A nanobody against an HTH AsnC-type domain-containing protein

The nanobody covers a surface of its target, an HTH AsnC-type domain-containing protein from Pseudomonadota, where a helix and a strand lie side by side, joined by a short loop.

The target sequence is: MKLDPVQRTILNLLQKDSTLSTQVLSERVGMSATPCWRRVREMEEAGVIRGYVALVDRHKVGLGTCVWVRVKLKRHGADVLERFEREVKGCEQVVECYEVLGETDCLLKLYLPNLEALSVFMHDFLLKIPEIDVTHSAVALREIKNETALPL

The starting nanobody is: QVQLVESGGGLVQAGGSLRLSCAASGFTISNSWSHWYRQAPGKEREWVAAISGSGSITHYADSVKGRFTISRDNAKNTVYLQMNSLKPEDTAVYYCNVVKKLGEFSYRNYWGQGTQVTVSS

In silico complex, binder last:
């Protein structure tokens, strides 16, 4: 779907504050409420707006340790990836997993309470997956930037 | 060349015994935790036993306690699994696993290719 300038403005507003009413949105983009509502509905129906969620402060809920894990898998073809994917999809501690280009096969992002929990996760879950060859972990020391808004 | 090679599997009658060996080459396992896992047809791979690098600490799954003994000979760079009082439900491919630390929270996972154990009733 190609976005017009009004749709881009609406998306930028909603990406910063999704509690804005259609009335407030329409006033800010300079249109009446009905066509504004239709523009939002069109983006929802097209899947441009995928949904609405609360953003949680990870430190306040005891998940202050952020870890990136680079994983190299043994070469076994497509069924290796399928088994690995199933294990990762079933693991709540893994919040992101990407197949990536380069020497590393997958990149995982974890939120954990502390480094002891990372050790437990590595030994009790990740390293037990037989397709895992090598792991390298990078523990985040300081969050410099973490934005959910896409640059439109 | 780094590898783990299991041996000692085979066909045995219920109540019998087998001793599995896992020989490591290309690296030293004396400072690494070693494990035995098994996978029966149509089932998930399950943990069986663990041994510390020195051999001073061992752990066992409840299903094998009292029947299986994990041990190591660091001079031969080898881990063993003595399996006694074998039952048909012990039938599986047995895998050796060594987890080598590469750095802080960074690991290399070594698995053998497995050895078949079949326990007939």
């Amino acid at each position: 779907m190609k976005l017009d300038p009004v749709q881009r403005t609406i998306l930028n507003l909603l990406q910063k504050d999704s509690t804005l009413s259609t009335q407030v949105l329409s006033e800010r983009v300079g249109m009446s409420a009905t066509p504004c509502w239709r523009r939002v509905r069109e983006m929802e129906e097209a899947g441009v707006i995928r949904g609405y969620v609360a953003l949680v402060d990870r430190h306040k809920v005891g998940l202050g340790t952020c870890v990136w894990v680079r994983v190299k898998l043994k070469r076994h073809g497509a069924d290796v990836l399928e088994r690995f994917e199933r294990e990762v999809k079933g693991c709540e501690q893994v919040v992101e997993c990407y197949e990536v280009l380069g020497e590393t096969d997958c990149l995982l992002k974890l939120y954990l309470p502390n480094l002891e929990a990372l050790s437990v996760f590595m030994h009790d879950f990740l390293l037990k997956i037989p397709e895992i060859d090598v792991t390298h972990s990078a523990v985040a020391l300081r969050e410099i930037k973490n934005e959910t808004a896409l640059p439109l | 060349q780094v590898q783990l090679v299991e041996s000692g599997g085979g066909l045995v009658q219920a109540g019998g015994s087998l001793r599995l060996s896992c020989a490591a080459s290309g690296f030293t396992i004396s400072n690494s935790w070693s494990h035995w896992y098994r996978q029966a047809p149509g089932k998930e791979r399950e943990w069986v036993a663990a041994i510390s690098g020195s051999g001073s600490i061992t752990h066992y799954a409840d299903s094998v306690k009292g029947r299986f003994t994990i041990s190591r000979d660091n001079a031969k760079n080898t881990v063993y699994l003595q399996m006694n009082s074998l039952k048909p439900e012990d039938t599986a491919v047995y895998y050796c696993n060594v987890v080598k630390k590469l750095g802080e929270f960074s690991y290399r996972n070594y698995w053998g290719q497995g050895t078949q154990v079949t326990v007939s009733s």

Numbering runs sequentially along each chain and follows no antibody scheme. At the start, binder residues F105 to N109 in CDR3 run along the target strand, while framework residues R45 and W111 rest against target P130. All structures here are computed, and the rankings reflect predicted interface quality, not measured affinity. Each mutant is made from, and compared with, the best design so far, the incumbent.

1. F105D replaces a CDR3 ring that lies against L115, L118 and S119 of the target helix, at a position whose backbone hydrogen-bonds to target S137. The mutant ranks lower. It cannot be placed reliably on the target, probably because a small, charged aspartate is a poor partner for leucines.

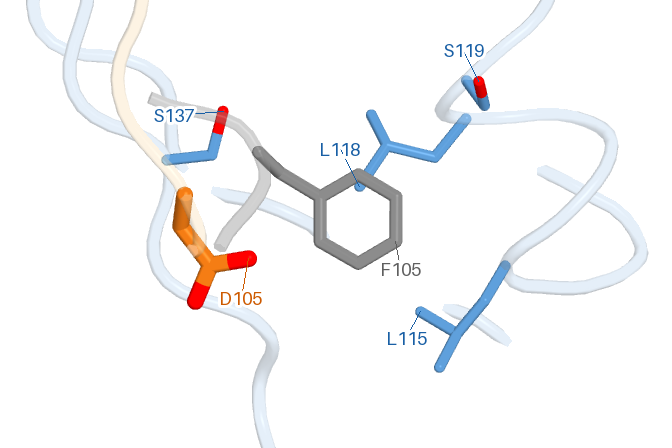
F105D is shown with target L115, L118, S119 and S137, with the old side chain gray, the new one orange and target residues blue. These views use one predicted model apiece and draw its polar contacts as dashes; the text counts only contacts that most of the models share.

2. Y107S shortens a CDR3 tyrosine that covers target M122, H123 and L127, hydrogen-bonds to H123 and pairs backbones with target T135. This ranks far lower, with no dependable binding mode. Serine keeps a hydroxyl but presumably lacks the reach and nonpolar surface to cover the helix.

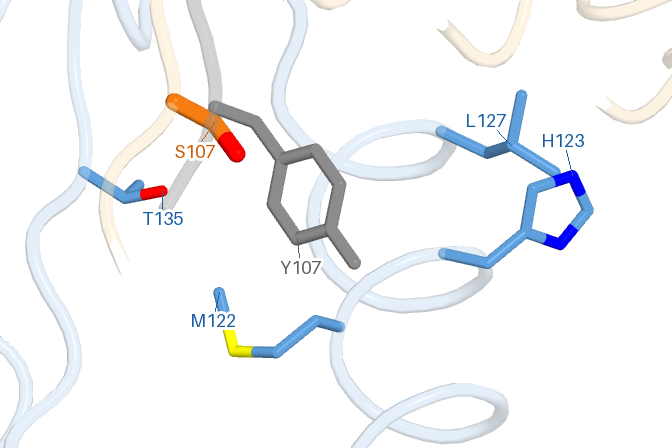
Y107S is shown with target M122, H123, L127 and T135.

3. Y107E changes the same tyrosine, and R108K changes its neighbor, which forms a salt bridge with target D133 and leans on V134. The pair ranks lower, and its placement is uncertain. A carboxylate facing methionine and leucine is the likelier culprit, though the replacements are not separated.

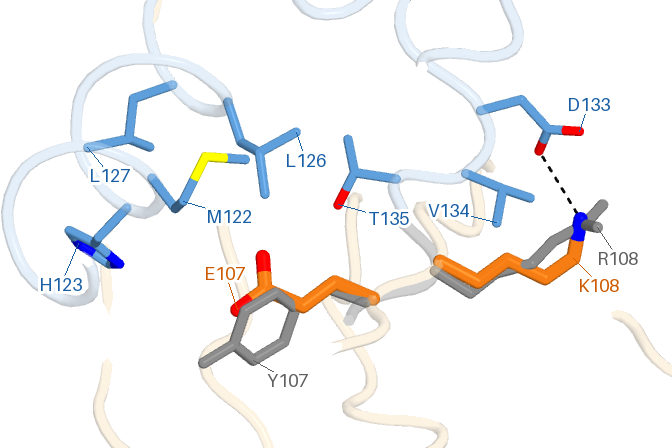
Y107E and R108K appear with target residues including M122, H123, L127 and D133.

4. R108Y puts an aromatic ring in place of the arginine that meets target D133 and V134. It ranks below the incumbent. No trustworthy contacts emerge, but tyrosine cannot form a salt bridge, so the missing positive charge is a plausible cause.

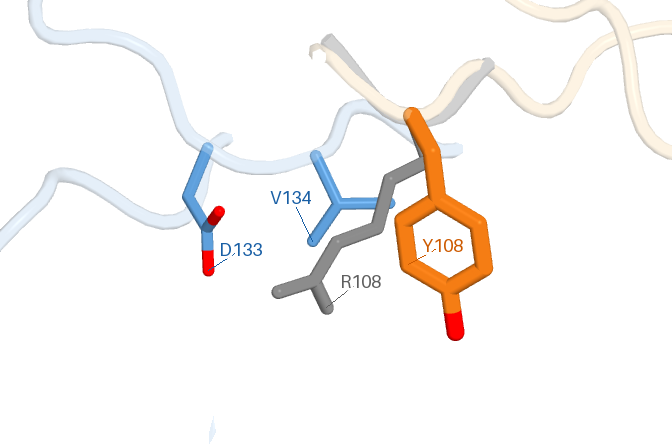
R108Y is drawn beside target D133 and V134.

5. E104D shortens a CDR3 residue that only grazes target S137, while Y107E again removes the ring from the target helix. The result ranks lower and has no settled position. The tyrosine has much more contact to lose, so suspicion falls mainly on its replacement.

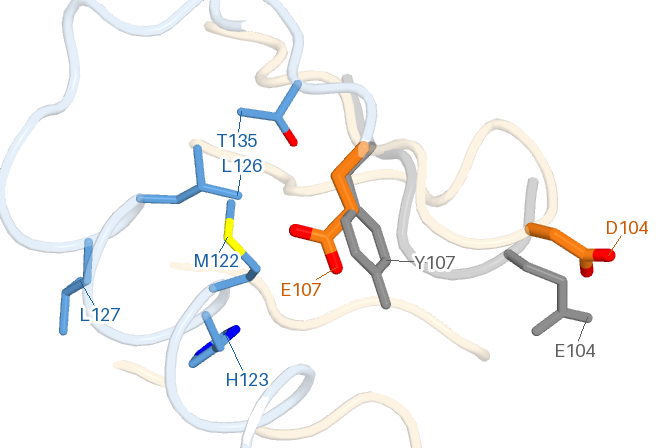
Y107E and E104D appear with target M122, H123, L126, L127 and T135.

6. S106K lengthens a CDR3 serine that hydrogen-bonds to the backbone of target S137. The mutant ranks lower, with its docking unresolved. A short hydroxyl side chain can bond to a closely apposed strand, and lysine probably overshoots.

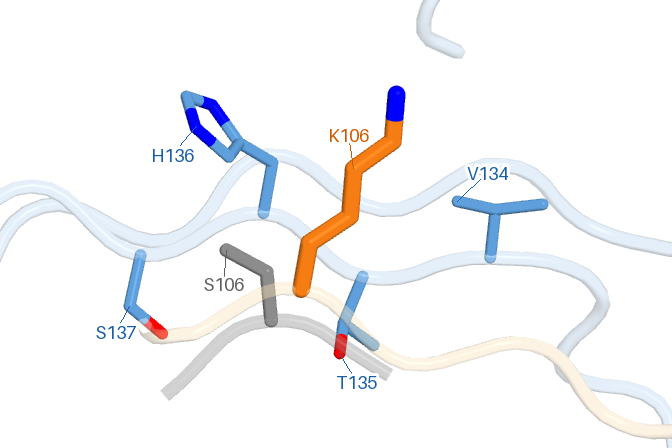
S106K is shown along target V134, T135, H136 and S137.

7. T58I alters a CDR2 residue with no lasting target contact, and R108K swaps the cation that meets target D133 and V134. Together they rank higher, and both pass into the new incumbent. K108 keeps the arginine's contacts, and I58 stays off the interface. Elsewhere, binder E44 gains a salt bridge with target R86, the binder's R45 backbone hydrogen-bonds to target R83, and binder N109 bonds to the backbone of target I132. The nanobody may be seated better, but neither replacement can be credited alone.

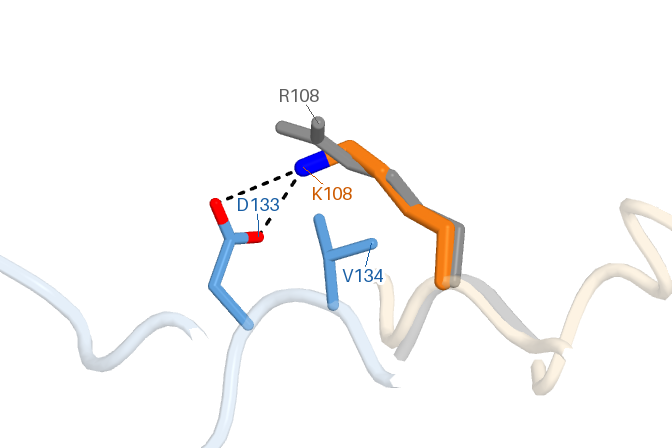
R108K is drawn beside target D133 and V134.

8. L102Y enlarges a CDR3 leucine that brushes target V134 and H136. It ranks lower than the new incumbent and yields no reliable complex. The ring may crowd the strand, although such light contacts do little to explain the loss.

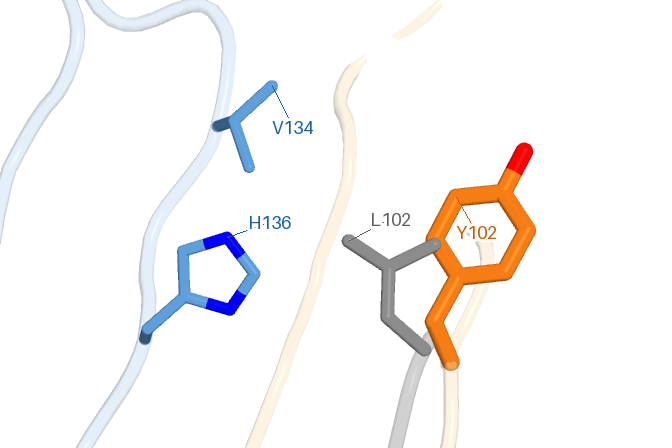
L102Y is shown near target V134 and H136.

9. S106H replaces the serine that now touches target H136 as well as bonding to the S137 backbone. This mutant ranks lower, its orientation in doubt. As with lysine, a larger side chain probably cannot reproduce serine's close hydrogen bond.

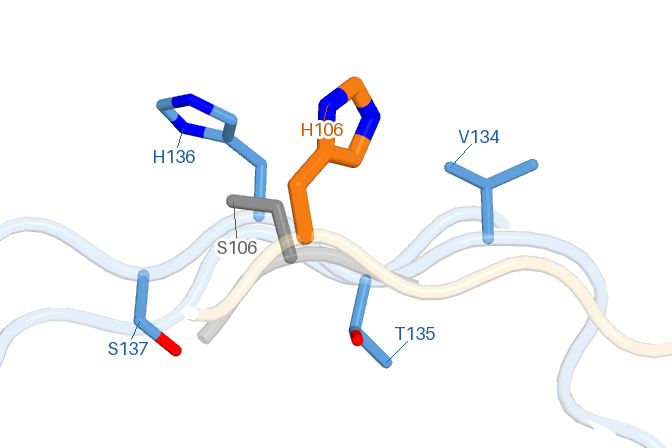
S106H appears along target V134, T135, H136 and S137.

10. F105V trims the side chain facing target L115, L118 and S119, and S106G removes the one meeting target H136 and S137. The combination ranks far lower. There is no credible arrangement to inspect, but lost nonpolar surface, a missing hydroxyl and a floppier backbone could all contribute.

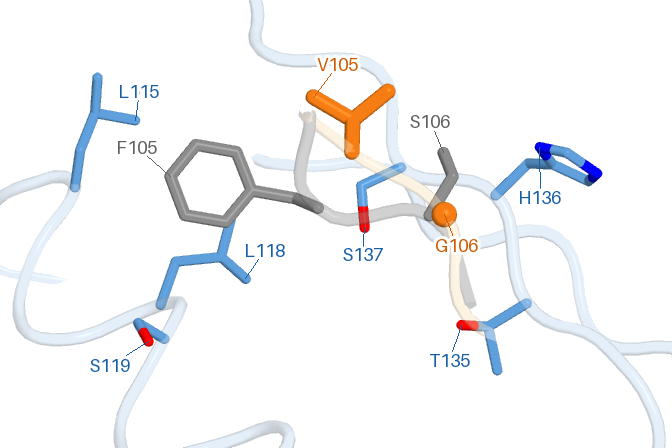
F105V and S106G are shown with target L115, L118, S119 and T135 to S137.

11. V99I enlarges a CDR3 valine touching target L127, and F105D puts a charge where the ring meets target L115 and L118. This ranks far lower, without a reliable placement. The drop exceeds that of F105D alone, but the incumbent has also changed, so the difference cannot be pinned on V99I.

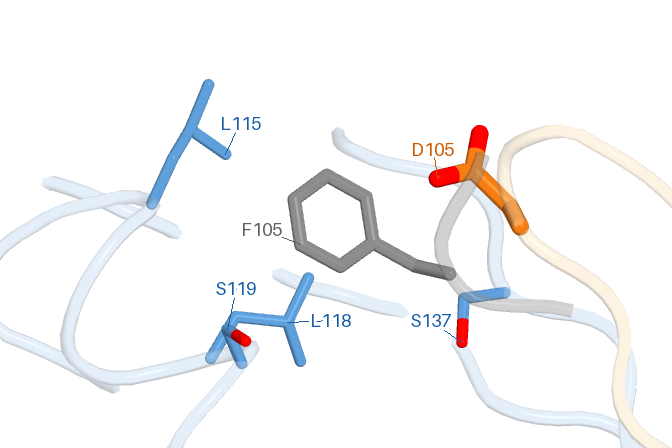
F105D is drawn with target L115, L118, S119 and S137.

12. F105L exchanges the ring on the target helix for a branched side chain, while K108L replaces the partner of target D133. The mutant ranks far below the incumbent, and its contacts are indeterminate. Hydrophobicity alone seems insufficient for this pair of positions, whether it is the ring, the charge or both that are missed.

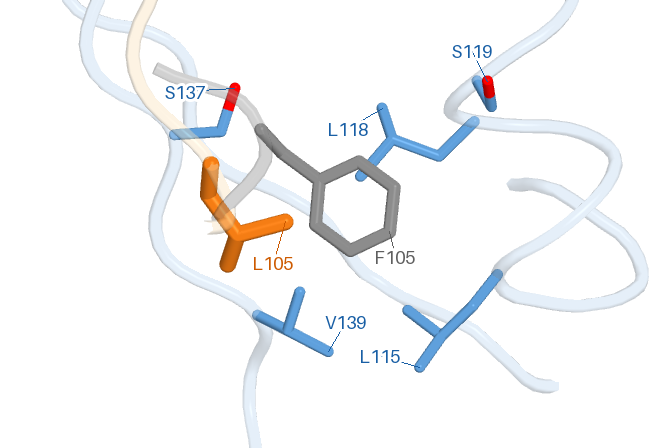
F105L appears with target L115, L118, S119, S137 and V139.

13. Y107V removes the ring over target M122, H123 and L127, and K108P replaces the lysine at target D133 and V134. They rank far lower, with no convincing fit. Besides losing the charge, position 108 loses its backbone NH and much of its freedom, which could distort the neighboring strand pairing.

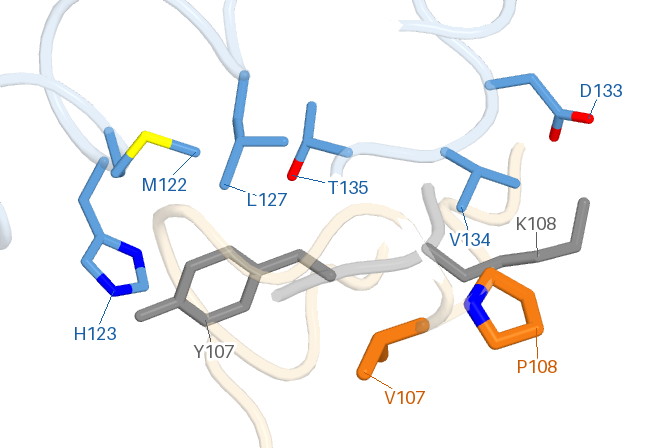
Y107V and K108P, laid onto the earlier design's pose, are shown with target M122, H123, L127 and D133 to T135.

14. K101Q neutralizes a CDR3 lysine that makes no persistent contact with the target. The ranking is essentially unchanged, and the incumbent stays. Glutamine finds no partner either, suggesting that this charge matters little.

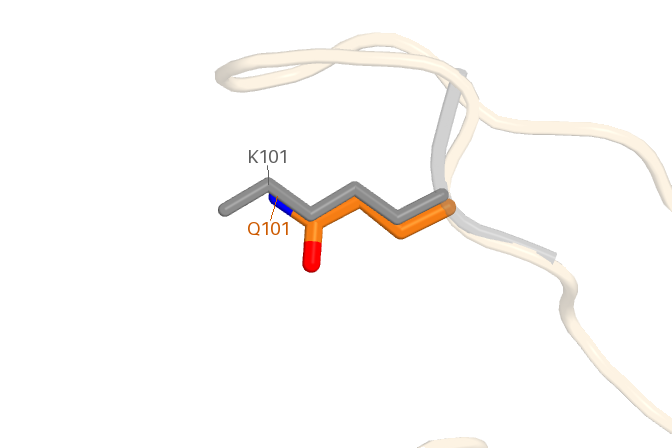
K101Q is shown with no target residue near enough to draw.

15. F105S puts a small polar residue in place of the ring on target L115, L118 and S119, and K108M replaces the lysine paired with target D133. The mutant ranks far lower and cannot be positioned with confidence. Methionine has roughly lysine's shape without its charge, so both a salt bridge and a hydrophobic contact are probably forfeited.

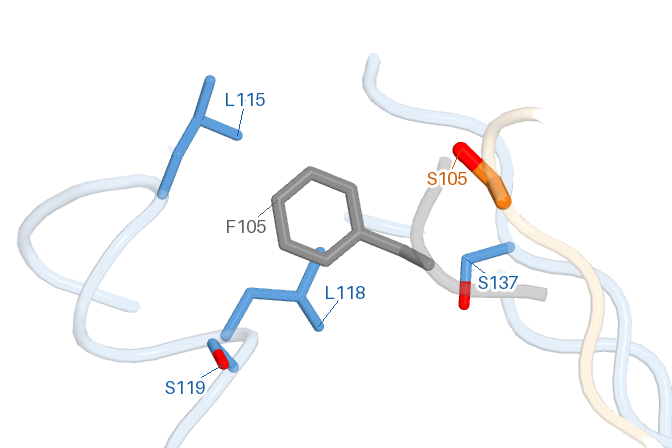
F105S is drawn with target L115, L118, S119 and S137.

16. N109K lengthens a CDR3 asparagine that hydrogen-bonds to the backbone of target I132 and pairs its own backbone with target D133. It ranks far higher and becomes the incumbent. The lysine preserves the pairing, bonds to the backbone of target L127, I129 and I132, and lies against L127 and I132. Its ammonium group likely suits the carbonyl oxygens exposed where the helix ends, while its methylenes cover nonpolar side chains. Binder R45 also gains packing and a hydrogen bond with target H76, and binder K108 shifts its packing from target V134 to D133.

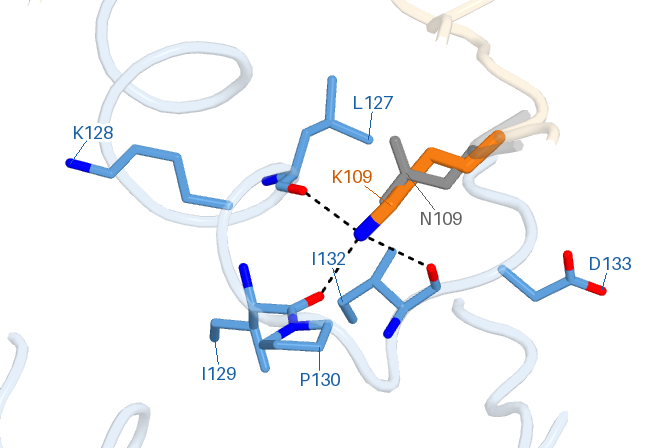
N109K appears with target L127, K128, I129, P130, I132 and D133.

17. I29F in CDR1 and G103S in CDR3 change residues that have no consistent hold on the target. The mutant ranks about level, and neither replacement is kept. Both new residues stay clear of the target, but binder F105 moves from target L115 and S119 toward S137 and V139, pairing backbones with S137. That ring apparently has more than one acceptable seat.

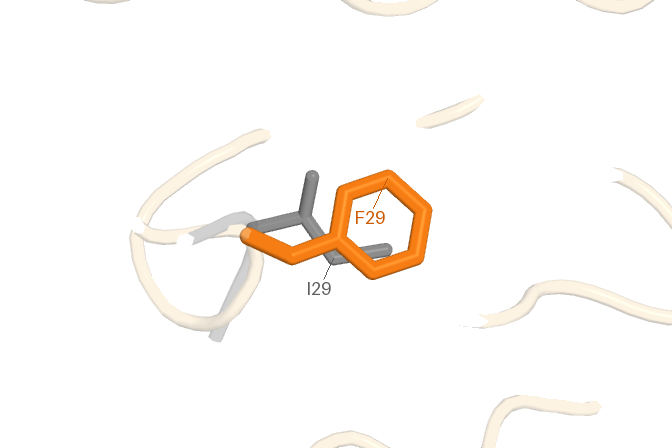
I29F is shown with no target residue within drawing distance.

18. S106H replaces the serine bonded to the target S137 backbone, and Y107K replaces the tyrosine on target M122, H123 and L127. The pair ranks far lower. H106 touches and hydrogen-bonds to target H136 instead, while K107 retains only the backbone pairing with target T135. Binder F105 slides from target L115 toward S137 and V139, and binder R45 loses target H76. The new contacts presumably cannot make up for uncovering the helix, though either replacement may contribute.

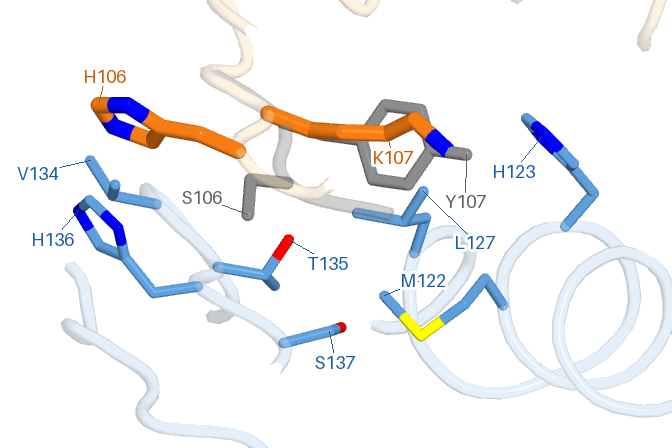
Y107K and S106H appear with target M122, H123, L127 and V134 to S137.

The best design overall is mutant 16, which carries T58I, R108K and N109K. It ranks far higher than the start, and its interface is predicted with confidence.

Its sequence is: QVQLVESGGGLVQAGGSLRLSCAASGFTISNSWSHWYRQAPGKEREWVAAISGSGSIIHYADSVKGRFTISRDNAKNTVYLQMNSLKPEDTAVYYCNVVKKLGEFSYKKYWGQGTQVTVSS

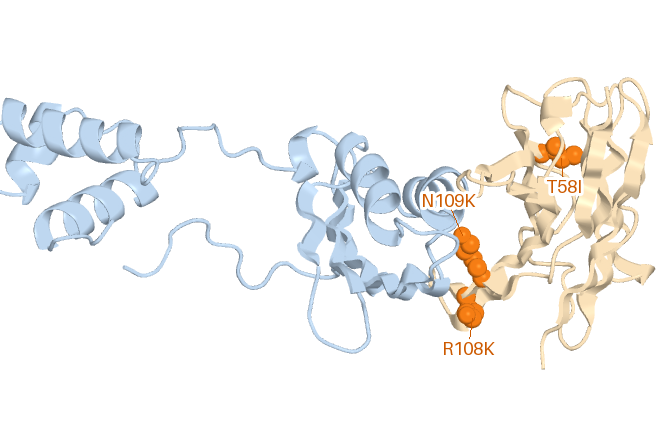
The whole final complex shows the target in pale blue and the binder in pale orange, with side chains that differ from the start as orange spheres.

Against this target, the predictions favor a CDR3 that pairs with the strand at target D133 and T135 while laying aromatic rings on the adjoining helix. Binder positions 105 to 109 carry that arrangement: phenylalanine at 105 near target L118, serine at 106 for the target S137 backbone, tyrosine at 107 across target M122, H123 and L127, and a cation at 108 for target D133. Lysine at 109, reaching the backbone at the end of the target helix, is the clearest single gain in predicted binding.

Around this core, binder W33, Y37, W47 and V99 meet the target between H123 and P130, binder E44 pairs with target R83 and R86, and binder R45 and W111 cover target H76 and P130, although no mutant tests these positions individually. The replacements at binder positions 29, 101 and 103 make little difference. The predictions disfavor designs that give up either aromatic ring, replace the serine at 106, remove the charge at 108 or put tyrosine at 102.